# Nanobody substitutions at a helical surface of a Leucothrix HPt domain

The surface covered by the nanobody, on an HPt domain-containing protein from Leucothrix, was formed mostly by helices and included aliphatic, aromatic and acidic side chains. The target sequence may represent only one domain of the protein.

Target: MDDLLDTATFDGMKELLEDEFPSFLEMFFSENQDALDRIKTGLSDSNADEIRAAAHNLKSSTGYLGAMKLSELAKHMEEKAAAGDISGLDSVYTQAQTMLDTIKTQVS

Starting nanobody: DVQLQESGGGLVQAGGSLRLSCAASGSIDDLFMLGWWRQAPGKEREFVARITSLGFIRLADSVKGRFTISIDSAENTLALQMNRLKPEDTAVYYCFAYKGTEYWGQGTQVTVSS

Folding the sequences together gives this model.
């Protein structure tokens, strides 16, 4: 958990949101999965701009619960895609998907 | 380090309205949660309203239907619209923000006379 998620940030949000936290958490994972799915589609279509936009959304959204390693992978994909270079991003996408899945398992 | 500054407090007759504003020193869109807490004389600080970065809003039961919380990204402010004010709403109102740690404003006095 501490490697992929800042537990102080996570626990703070859980405490502050009380009974709304399960709904917030559900939307957090849904939004981030949608961004990853858009990156996957962009890679399949060689659409660098779509990858850049989806990676930007992923970077922003993952910061809200302190998923900073995942946010850094998203930043990396955003920067490469913005430069028109999608080489190697299949591997980075797979790492990002694995991180999100691991976080979801750990907090569910 | 986020600095929060409240404004808009004052004296108002029961049944009246006030709008509180809270200015943030950095981009308000980077904060994970924002809200309002209040403290009446001789009482503990209590929750009033909050809004999250994903748009989840909660109000205390005592203010539901009377108060509205909102973010104005263009003005970089958090607002609390307070309608149908009651004497029991009299308190110092604090702006609150969370981004891995808690940030508090200095407070603004709201006084509701009967």
């Amino acid at each position: 958990m501490d490697d992929l998620l800042d537990t102080a940030t996570f626990d703070g949000m859980k405490e502050l949101l009380e009974d709304e936290f399960p709904s917030f958490l559900e939307m957090f994972f849904s939004e981030n999965q949608d961004a990853l799915d858009r990156i996957k589609t962009g890679l399949s279509d060689s659409n660098a701009d779509e990858i850049r936009a989806a990676a930007h959304n992923l970077k922003s959204s993952t910061g809200y619960l302190g998923a900073m390693k995942l946010s850094e992978l998203a930043k990396h994909m955003e920067e490469k895609a913005a430069a028109g270079d999608i080489s190697g991003l299949d591997s980075v996408y797979t790492q990002a998907q694995t991180m999100l899945d691991t976080i979801k398992t750990q907090v569910s | 380090d986020v600095q929060l500054q409240e404004s808009g407090g004052g004296l108002v007759q029961a049944g009246g309205s006030l709008r509180l504003s809270c200015a943030a020193s950095g981009s308000i869109d980077d904060l994970f949660m924002l809200g309002w807490w209040r403290q009446a004389p001789g009482k503990e600080r209590e929750f009033v309203a909050r809004i999250t970065s994903l748009g989840f809003i909660r109000l205390a039961d005592s203010v539901k239907g009377r108060f509205t919380i909102s973010i104005d990204s263009a003005e970089n402010t958090l607002a609390l619209q307070m309608n149908r004010l009651k004497p029991e709403d009299t308190a110092v109102y604090y702006c609150f923000a969370y981004k891995g740690t808690e940030y508090w404003g200095q407070g603004t006095q709201v006084t509701v006379s009967s």

All structures and effects on binding were computed rather than measured. Residues were numbered sequentially along each chain, without an antibody numbering scheme, and all substitutions were in the nanobody. Each mutant was built from and compared with the best design up to that point, termed the reference. The first reference was the starting nanobody, which could not be placed on the target with confidence.

## 1. F56Y

In the F56Y mutant, predicted recognition of the target was poorer than in the reference. The substitution added a hydroxyl to a CDR2 ring. Neither design had a reliable binding mode, so contacts could not explain the decline.

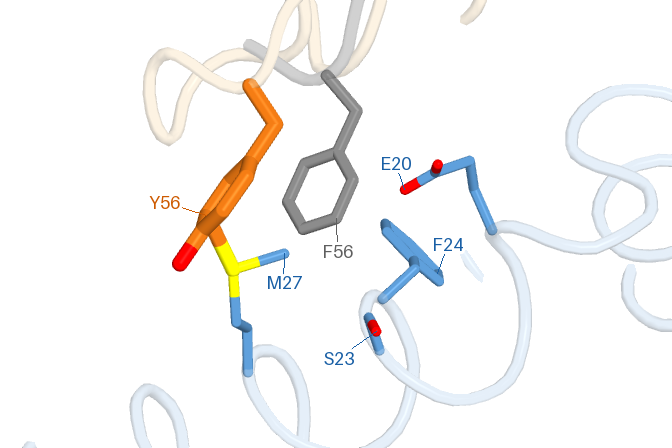
F56Y near target E20, S23, F24 and M27, with the old side chain gray, the new one orange and target residues blue. Throughout, dashed lines are the polar contacts of just the one model drawn; a bond that most other predictions lack is treated as absent in the text.

## 2. Y98K

Y98K was likely to worsen binding. A flexible, positively charged side chain replaced an aromatic one in CDR3. The nanobody's placement remained uncertain, and no particular interaction could be held responsible.

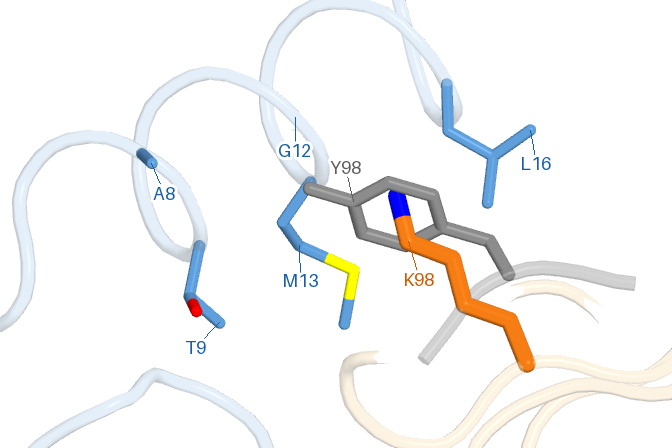
Y98K with target A8, T9, G12, M13 and L16.

## 3. L54I

The model predicted that L54I left binding about the same. This CDR2 substitution moved a branch point while preserving size and hydrophobicity. With neither design reliably positioned, it revealed little about the site.

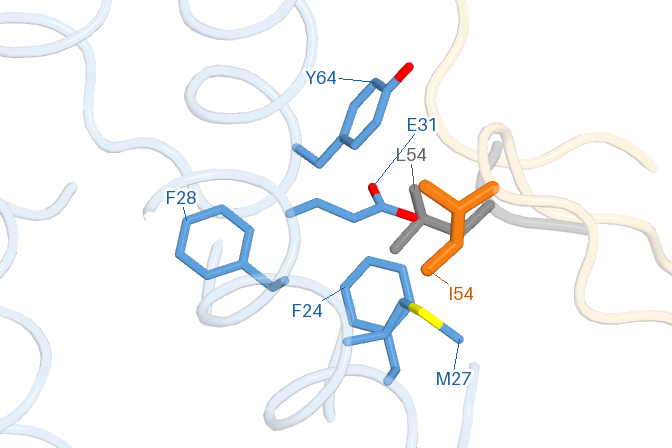
L54I with target F24, M27, F28, E31 and Y64.

## 4. F32T/L54V/F96W

For F32T/L54V/F96W, computed recognition fell below that of the reference. The substitutions removed a CDR1 ring, shortened a CDR2 side chain and enlarged a CDR3 ring. Their effects could not be separated, and the binding mode was still unresolved.

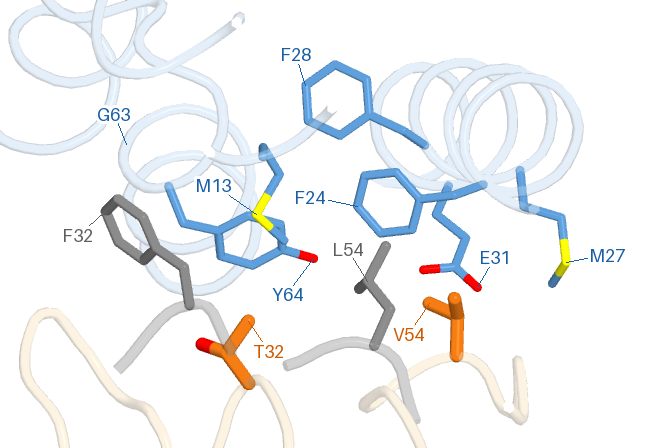
L54V and F32T with target residues including M13, F24, F28 and Y64.

## 5. Y98F

The prediction for Y98F was better binding. Removing the hydroxyl from this CDR3 residue produced the first confident complex, in which F98 lay against target T9, G12, M13 and L16. Glycine leaves room on a helix for a flat ring, and the neighbouring methionine and leucine offer nonpolar surface. This environment probably suited phenylalanine better than the more polar tyrosine or charged lysine. The mutant became the reference.

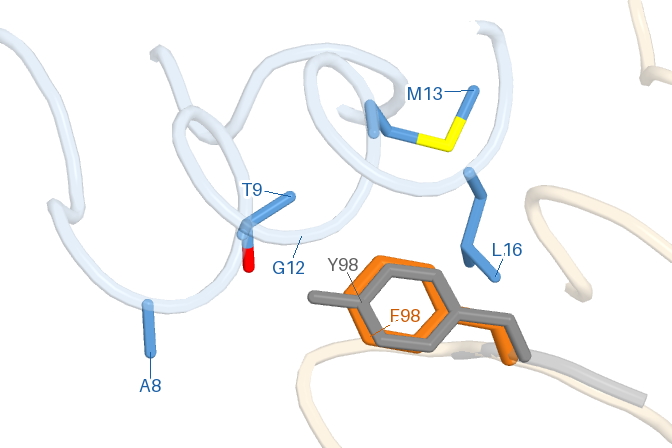
Y98F with target A8, T9, G12, M13 and L16.

## 6. L54M/F96S/G100S

In the model, L54M/F96S/G100S greatly weakened the interface. In the reference, L54 of CDR2 had rested on target F24, M27, F28 and Y64, while in CDR3, F96 met target L16 and G100 grazed target A8 and T9. The mutant could no longer be placed reliably. Loss of hydrophobic packing was a plausible cause, but no single substitution could be blamed.

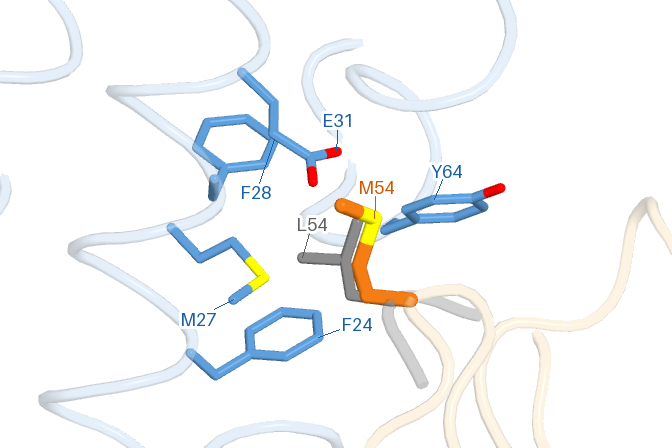
L54M, with the mutant superimposed on the reference pose, near target F24, M27, F28, E31 and Y64.

## 7. R58N

With R58N, predicted recognition was far poorer than in the reference. R58 of CDR2 had formed salt bridges with target D19 and E20, and without it no dependable binding mode emerged. Asparagine is shorter and uncharged, which suggested that this acidic patch called for a long, positive partner.

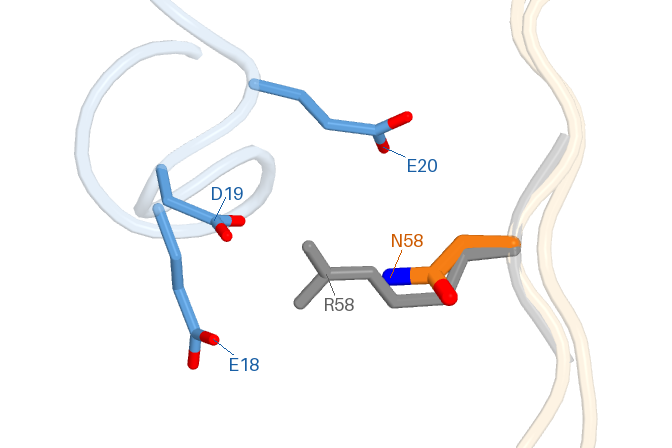
R58N, with the mutant superimposed on the reference pose, near target E18, D19 and E20.

## 8. F96V

F96V was expected to make binding much worse. The CDR3 ring had packed against target L16, and its replacement left the complex uncertain. Valine is also hydrophobic, so the loss probably reflected size or shape. The ring may also have supported neighbouring nanobody side chains.

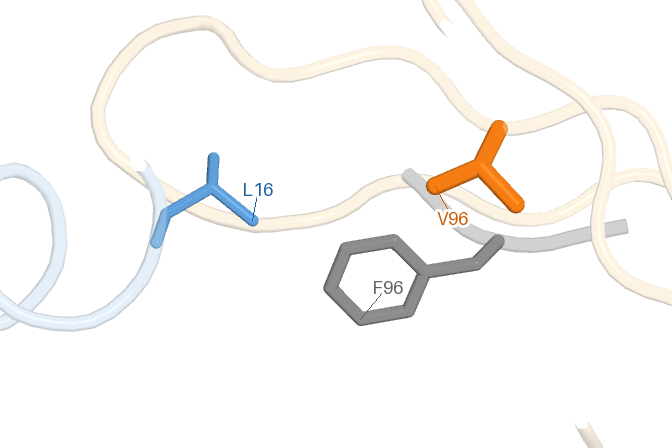
F96V with target L16.

## 9. M33L

The model indicated that M33L strengthened the interface. Both side chains at this CDR1 position touched target M13, L16 and L17, and elsewhere nanobody L54 lost contact with target F28, so the contacts did not account for the gain. The branched, less flexible leucine may have fitted this nonpolar patch more snugly. M33L was carried forward alongside Y98F.

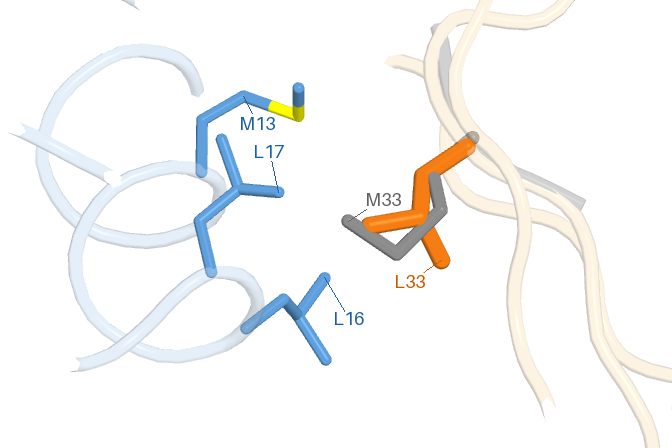
M33L with target M13, L16 and L17.

## 10. S53V

In the S53V mutant, predicted recognition roughly equalled that of the reference. Serine and valine at this CDR2 position both lay against target Y64, and the added hydrophobicity brought no new partner. S53 was retained.

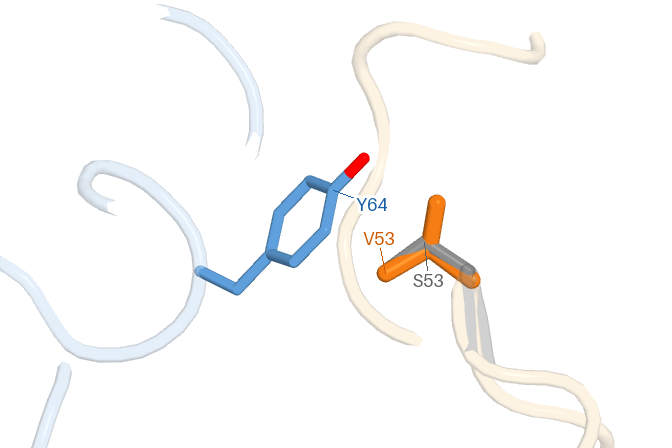
S53V with target Y64.

## 11. S53L/R58N/F98W

The likely result of S53L/R58N/F98W was much worse binding. L53 and W98 kept the target partners of their predecessors. N58 still touched target E20, but the salt bridges that R58 made with target E18, D19 and E20 in this reference were gone. Nanobody R50 also lost its salt bridge to target E20, and nanobody F32 its contact with target M13. The decline agreed with that for R58N alone, although the other substitutions may have contributed.

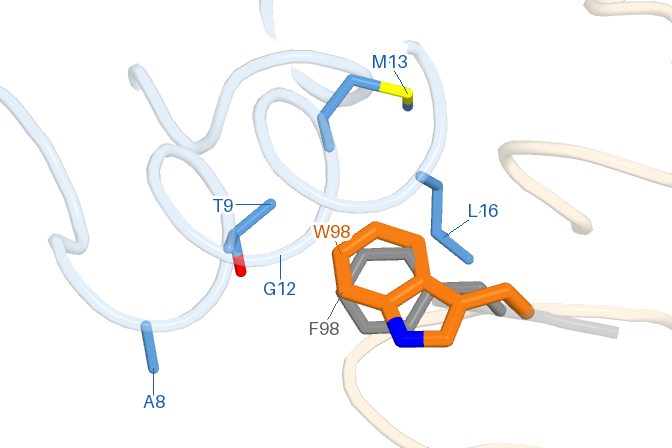
F98W with target A8, T9, G12, M13 and L16.

## 12. L54P/F56L/F98Y

According to the model, L54P/F56L/F98Y weakened the interface. P54 preserved the contacts of leucine with target F24, M27 and Y64. F56 had spanned target E20, S23, F24 and M27, whereas L56 reached only F24. Y98 lost target T9, and nanobody R58 no longer paired with target E18. The return to tyrosine reversed an earlier gain, but its share of this decline was not isolated.

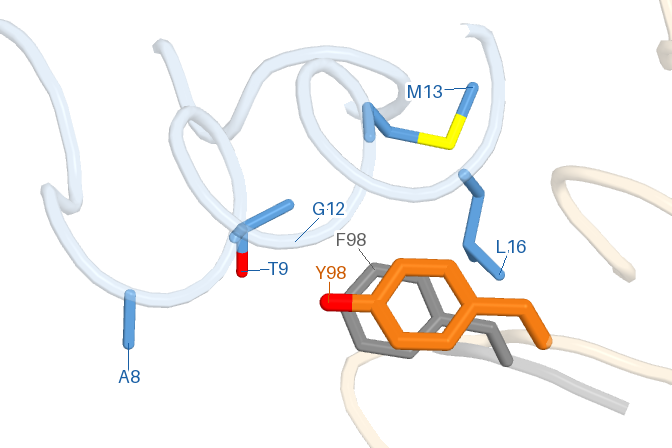
F98Y with target A8, T9, G12, M13 and L16.

## 13. F32Y/L54F/F56I

In the F32Y/L54F/F56I mutant, predicted recognition improved over the reference. Y32 of CDR1 kept the ring's packing on target T9, M13, G63 and Y64 and added a hydrogen bond to the backbone of target G63. In CDR2, F54 retained target F24, M27 and Y64 and extended to F28, E31 and S61. I56 held target F24 and M27 but gave up E20 and S23.

The new hydrogen bond and the wider aromatic packing were both plausible sources of the gain, though this mutant could not distinguish them. All three substitutions entered the reference.

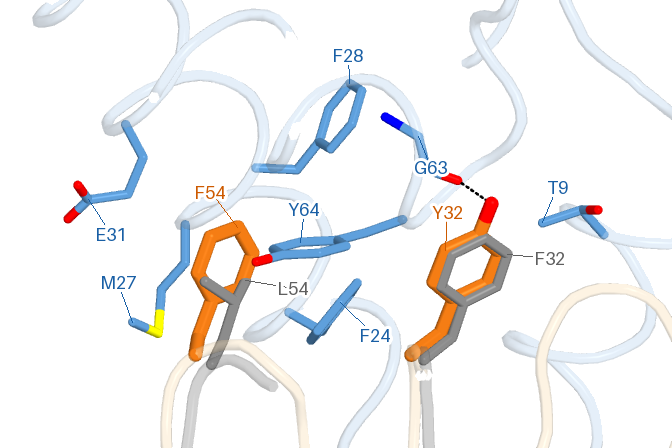
L54F and F32Y with target T9, F24, M27, F28, E31, G63 and Y64.

## 14. S53V/F54L/I56F

S53V/F54L/I56F was likely to reduce binding. V53 stayed on target Y64, L54 withdrew from target F28, E31 and S61, and F56 regained target E20 and S23. The wider reach at position 56 apparently did not offset the other changes.

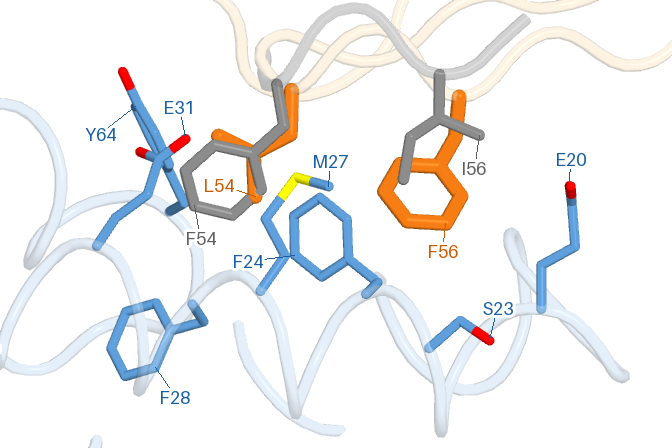
F54L and I56F with target E20, S23, F24, M27, F28, E31 and Y64.

## 15. Y32L

The model predicted that Y32L severely weakened the interface. Leucine still touched target M13 and Y64, but lost the packing on target T9 and G63 and the backbone hydrogen bond. Nanobody F54 also lost target S61. An aliphatic side chain seemed unable to cover the surface spanned by the tyrosine.

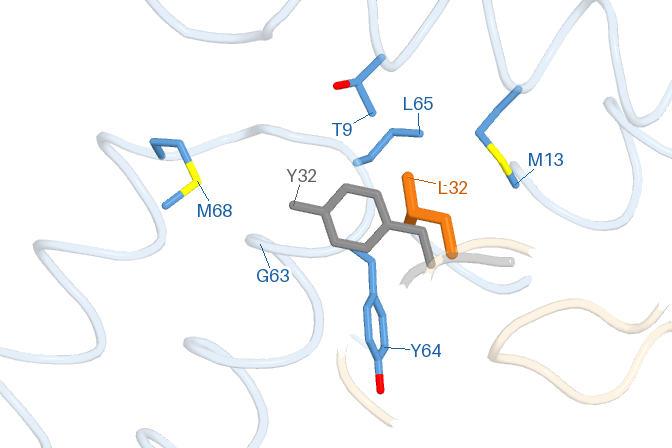
Y32L with target T9, M13, G63, Y64, L65 and M68.

## 16. F54L

With F54L alone, computed recognition was poorer than in the reference. Leucine contacted target F24, M27, F28 and Y64 but fell short of E31 and S61. This reversion isolated a benefit of F54, whose broader ring probably filled the aromatic-lined site more completely.

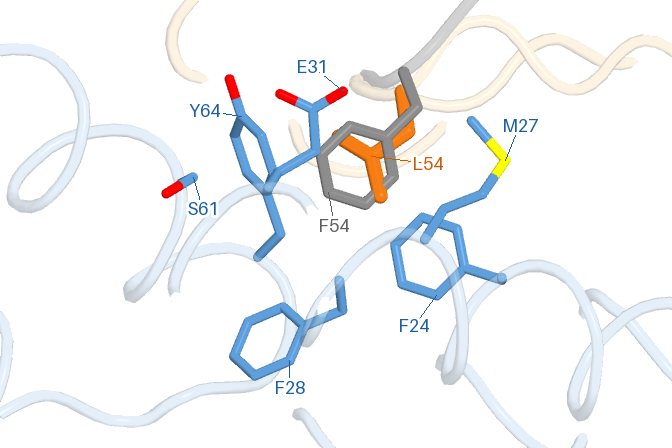
F54L with target F24, M27, F28, E31, S61 and Y64.

## 17. Y32F

The prediction for Y32F was worse binding. Packing on target T9, M13, G63 and Y64 was preserved, but the hydrogen bond to the G63 backbone disappeared. The milder decline relative to Y32L suggested that the ring and the hydroxyl each contributed. A hydroxyl thus appeared useful here, where it had a partner, in contrast to position 98.

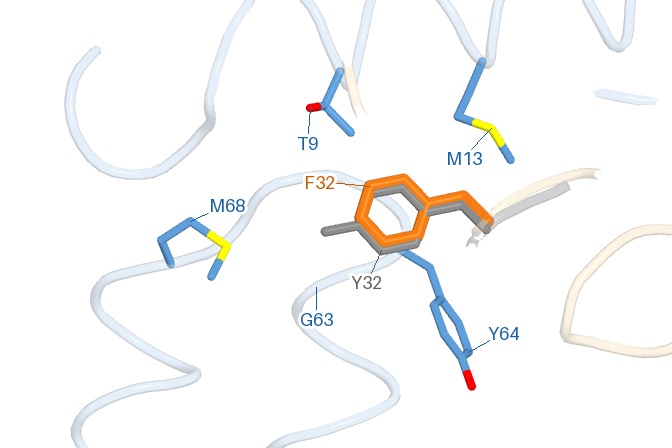
Y32F with target T9, M13, G63, Y64 and M68.

## 18. Y32F/S53V/F54L

In the model, Y32F/S53V/F54L weakened the interface. F32 lacked the hydrogen bond to target G63, L54 lost target F28, E31 and S61, and V53 remained against target Y64. The result matched the single mutants, in which both reversions had been unfavorable and S53V about neutral.

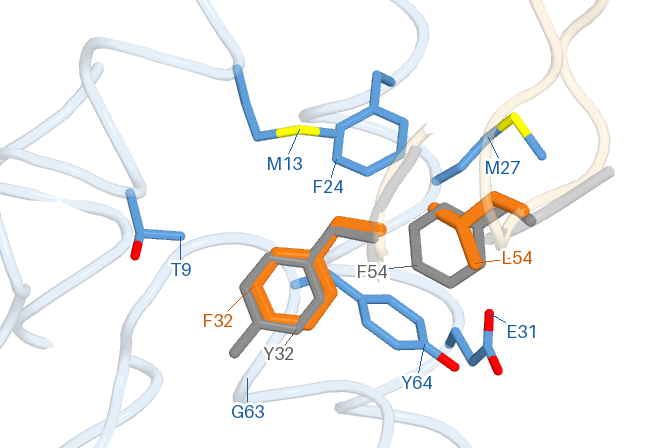
F54L and Y32F with target T9, M13, F24, M27, E31, G63 and Y64.

## 19. Y32L/I57L/F96S

For Y32L/I57L/F96S, predicted recognition was far poorer than in the reference. L32 gained target F24 but lost T9 and G63, including the hydrogen bond. Position 57 in CDR2 only brushed target E20 with either side chain, and S96 made no stable target contact.

Elsewhere, nanobody F54 lost target S61 and Y64. New contacts of nanobody I56 with target E20 and nanobody E102 with target L16 did not compensate. The decline was consistent with the large losses on removing either ring alone.

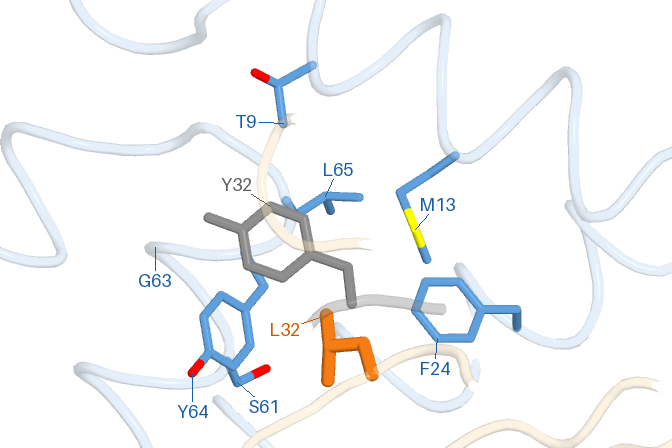
Y32L with target T9, M13, F24, S61, G63, Y64 and L65.

## What the target favored

The best design was mutant 13, which carried F32Y/M33L/L54F/F56I/Y98F relative to the starting nanobody. It had a confidently modelled interface and far better predicted binding than the start.

Final nanobody: DVQLQESGGGLVQAGGSLRLSCAASGSIDDLYLLGWWRQAPGKEREFVARITSFGIIRLADSVKGRFTISIDSAENTLALQMNRLKPEDTAVYYCFAFKGTEYWGQGTQVTVSS

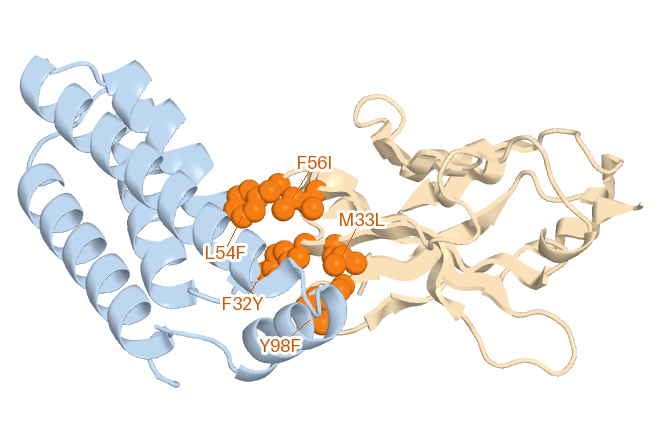
The final complex, with the target pale blue, the nanobody pale orange and side chains that differ from the start as orange spheres.

The predictions favored hydrophobic, largely aromatic packing on the target helices. Around target T9, G12, M13, L16 and L17, the preferred nanobody residues were leucine at 33 and phenylalanine at 96 and 98. Position 54 favored phenylalanine, reaching among target F24, M27, F28 and Y64. Position 32 favored tyrosine, which both packed and hydrogen bonded to the target G63 backbone.

At the acidic patch, the predictions favored a long, positive side chain at 58, paired with target E20. Nanobody R50 also paired with E20 and hydrogen bonded to the target L17 backbone, while nanobody T52 lay on target L17 and F24, but neither was varied. Position 53 accepted serine or valine, and isoleucine at 56 was never tested alone.

The changes to avoid, by these predictions, were replacing the rings at 32, 54 or 96 with smaller side chains, removing the hydroxyl at 32, neutralizing position 58, and placing tyrosine or lysine at 98.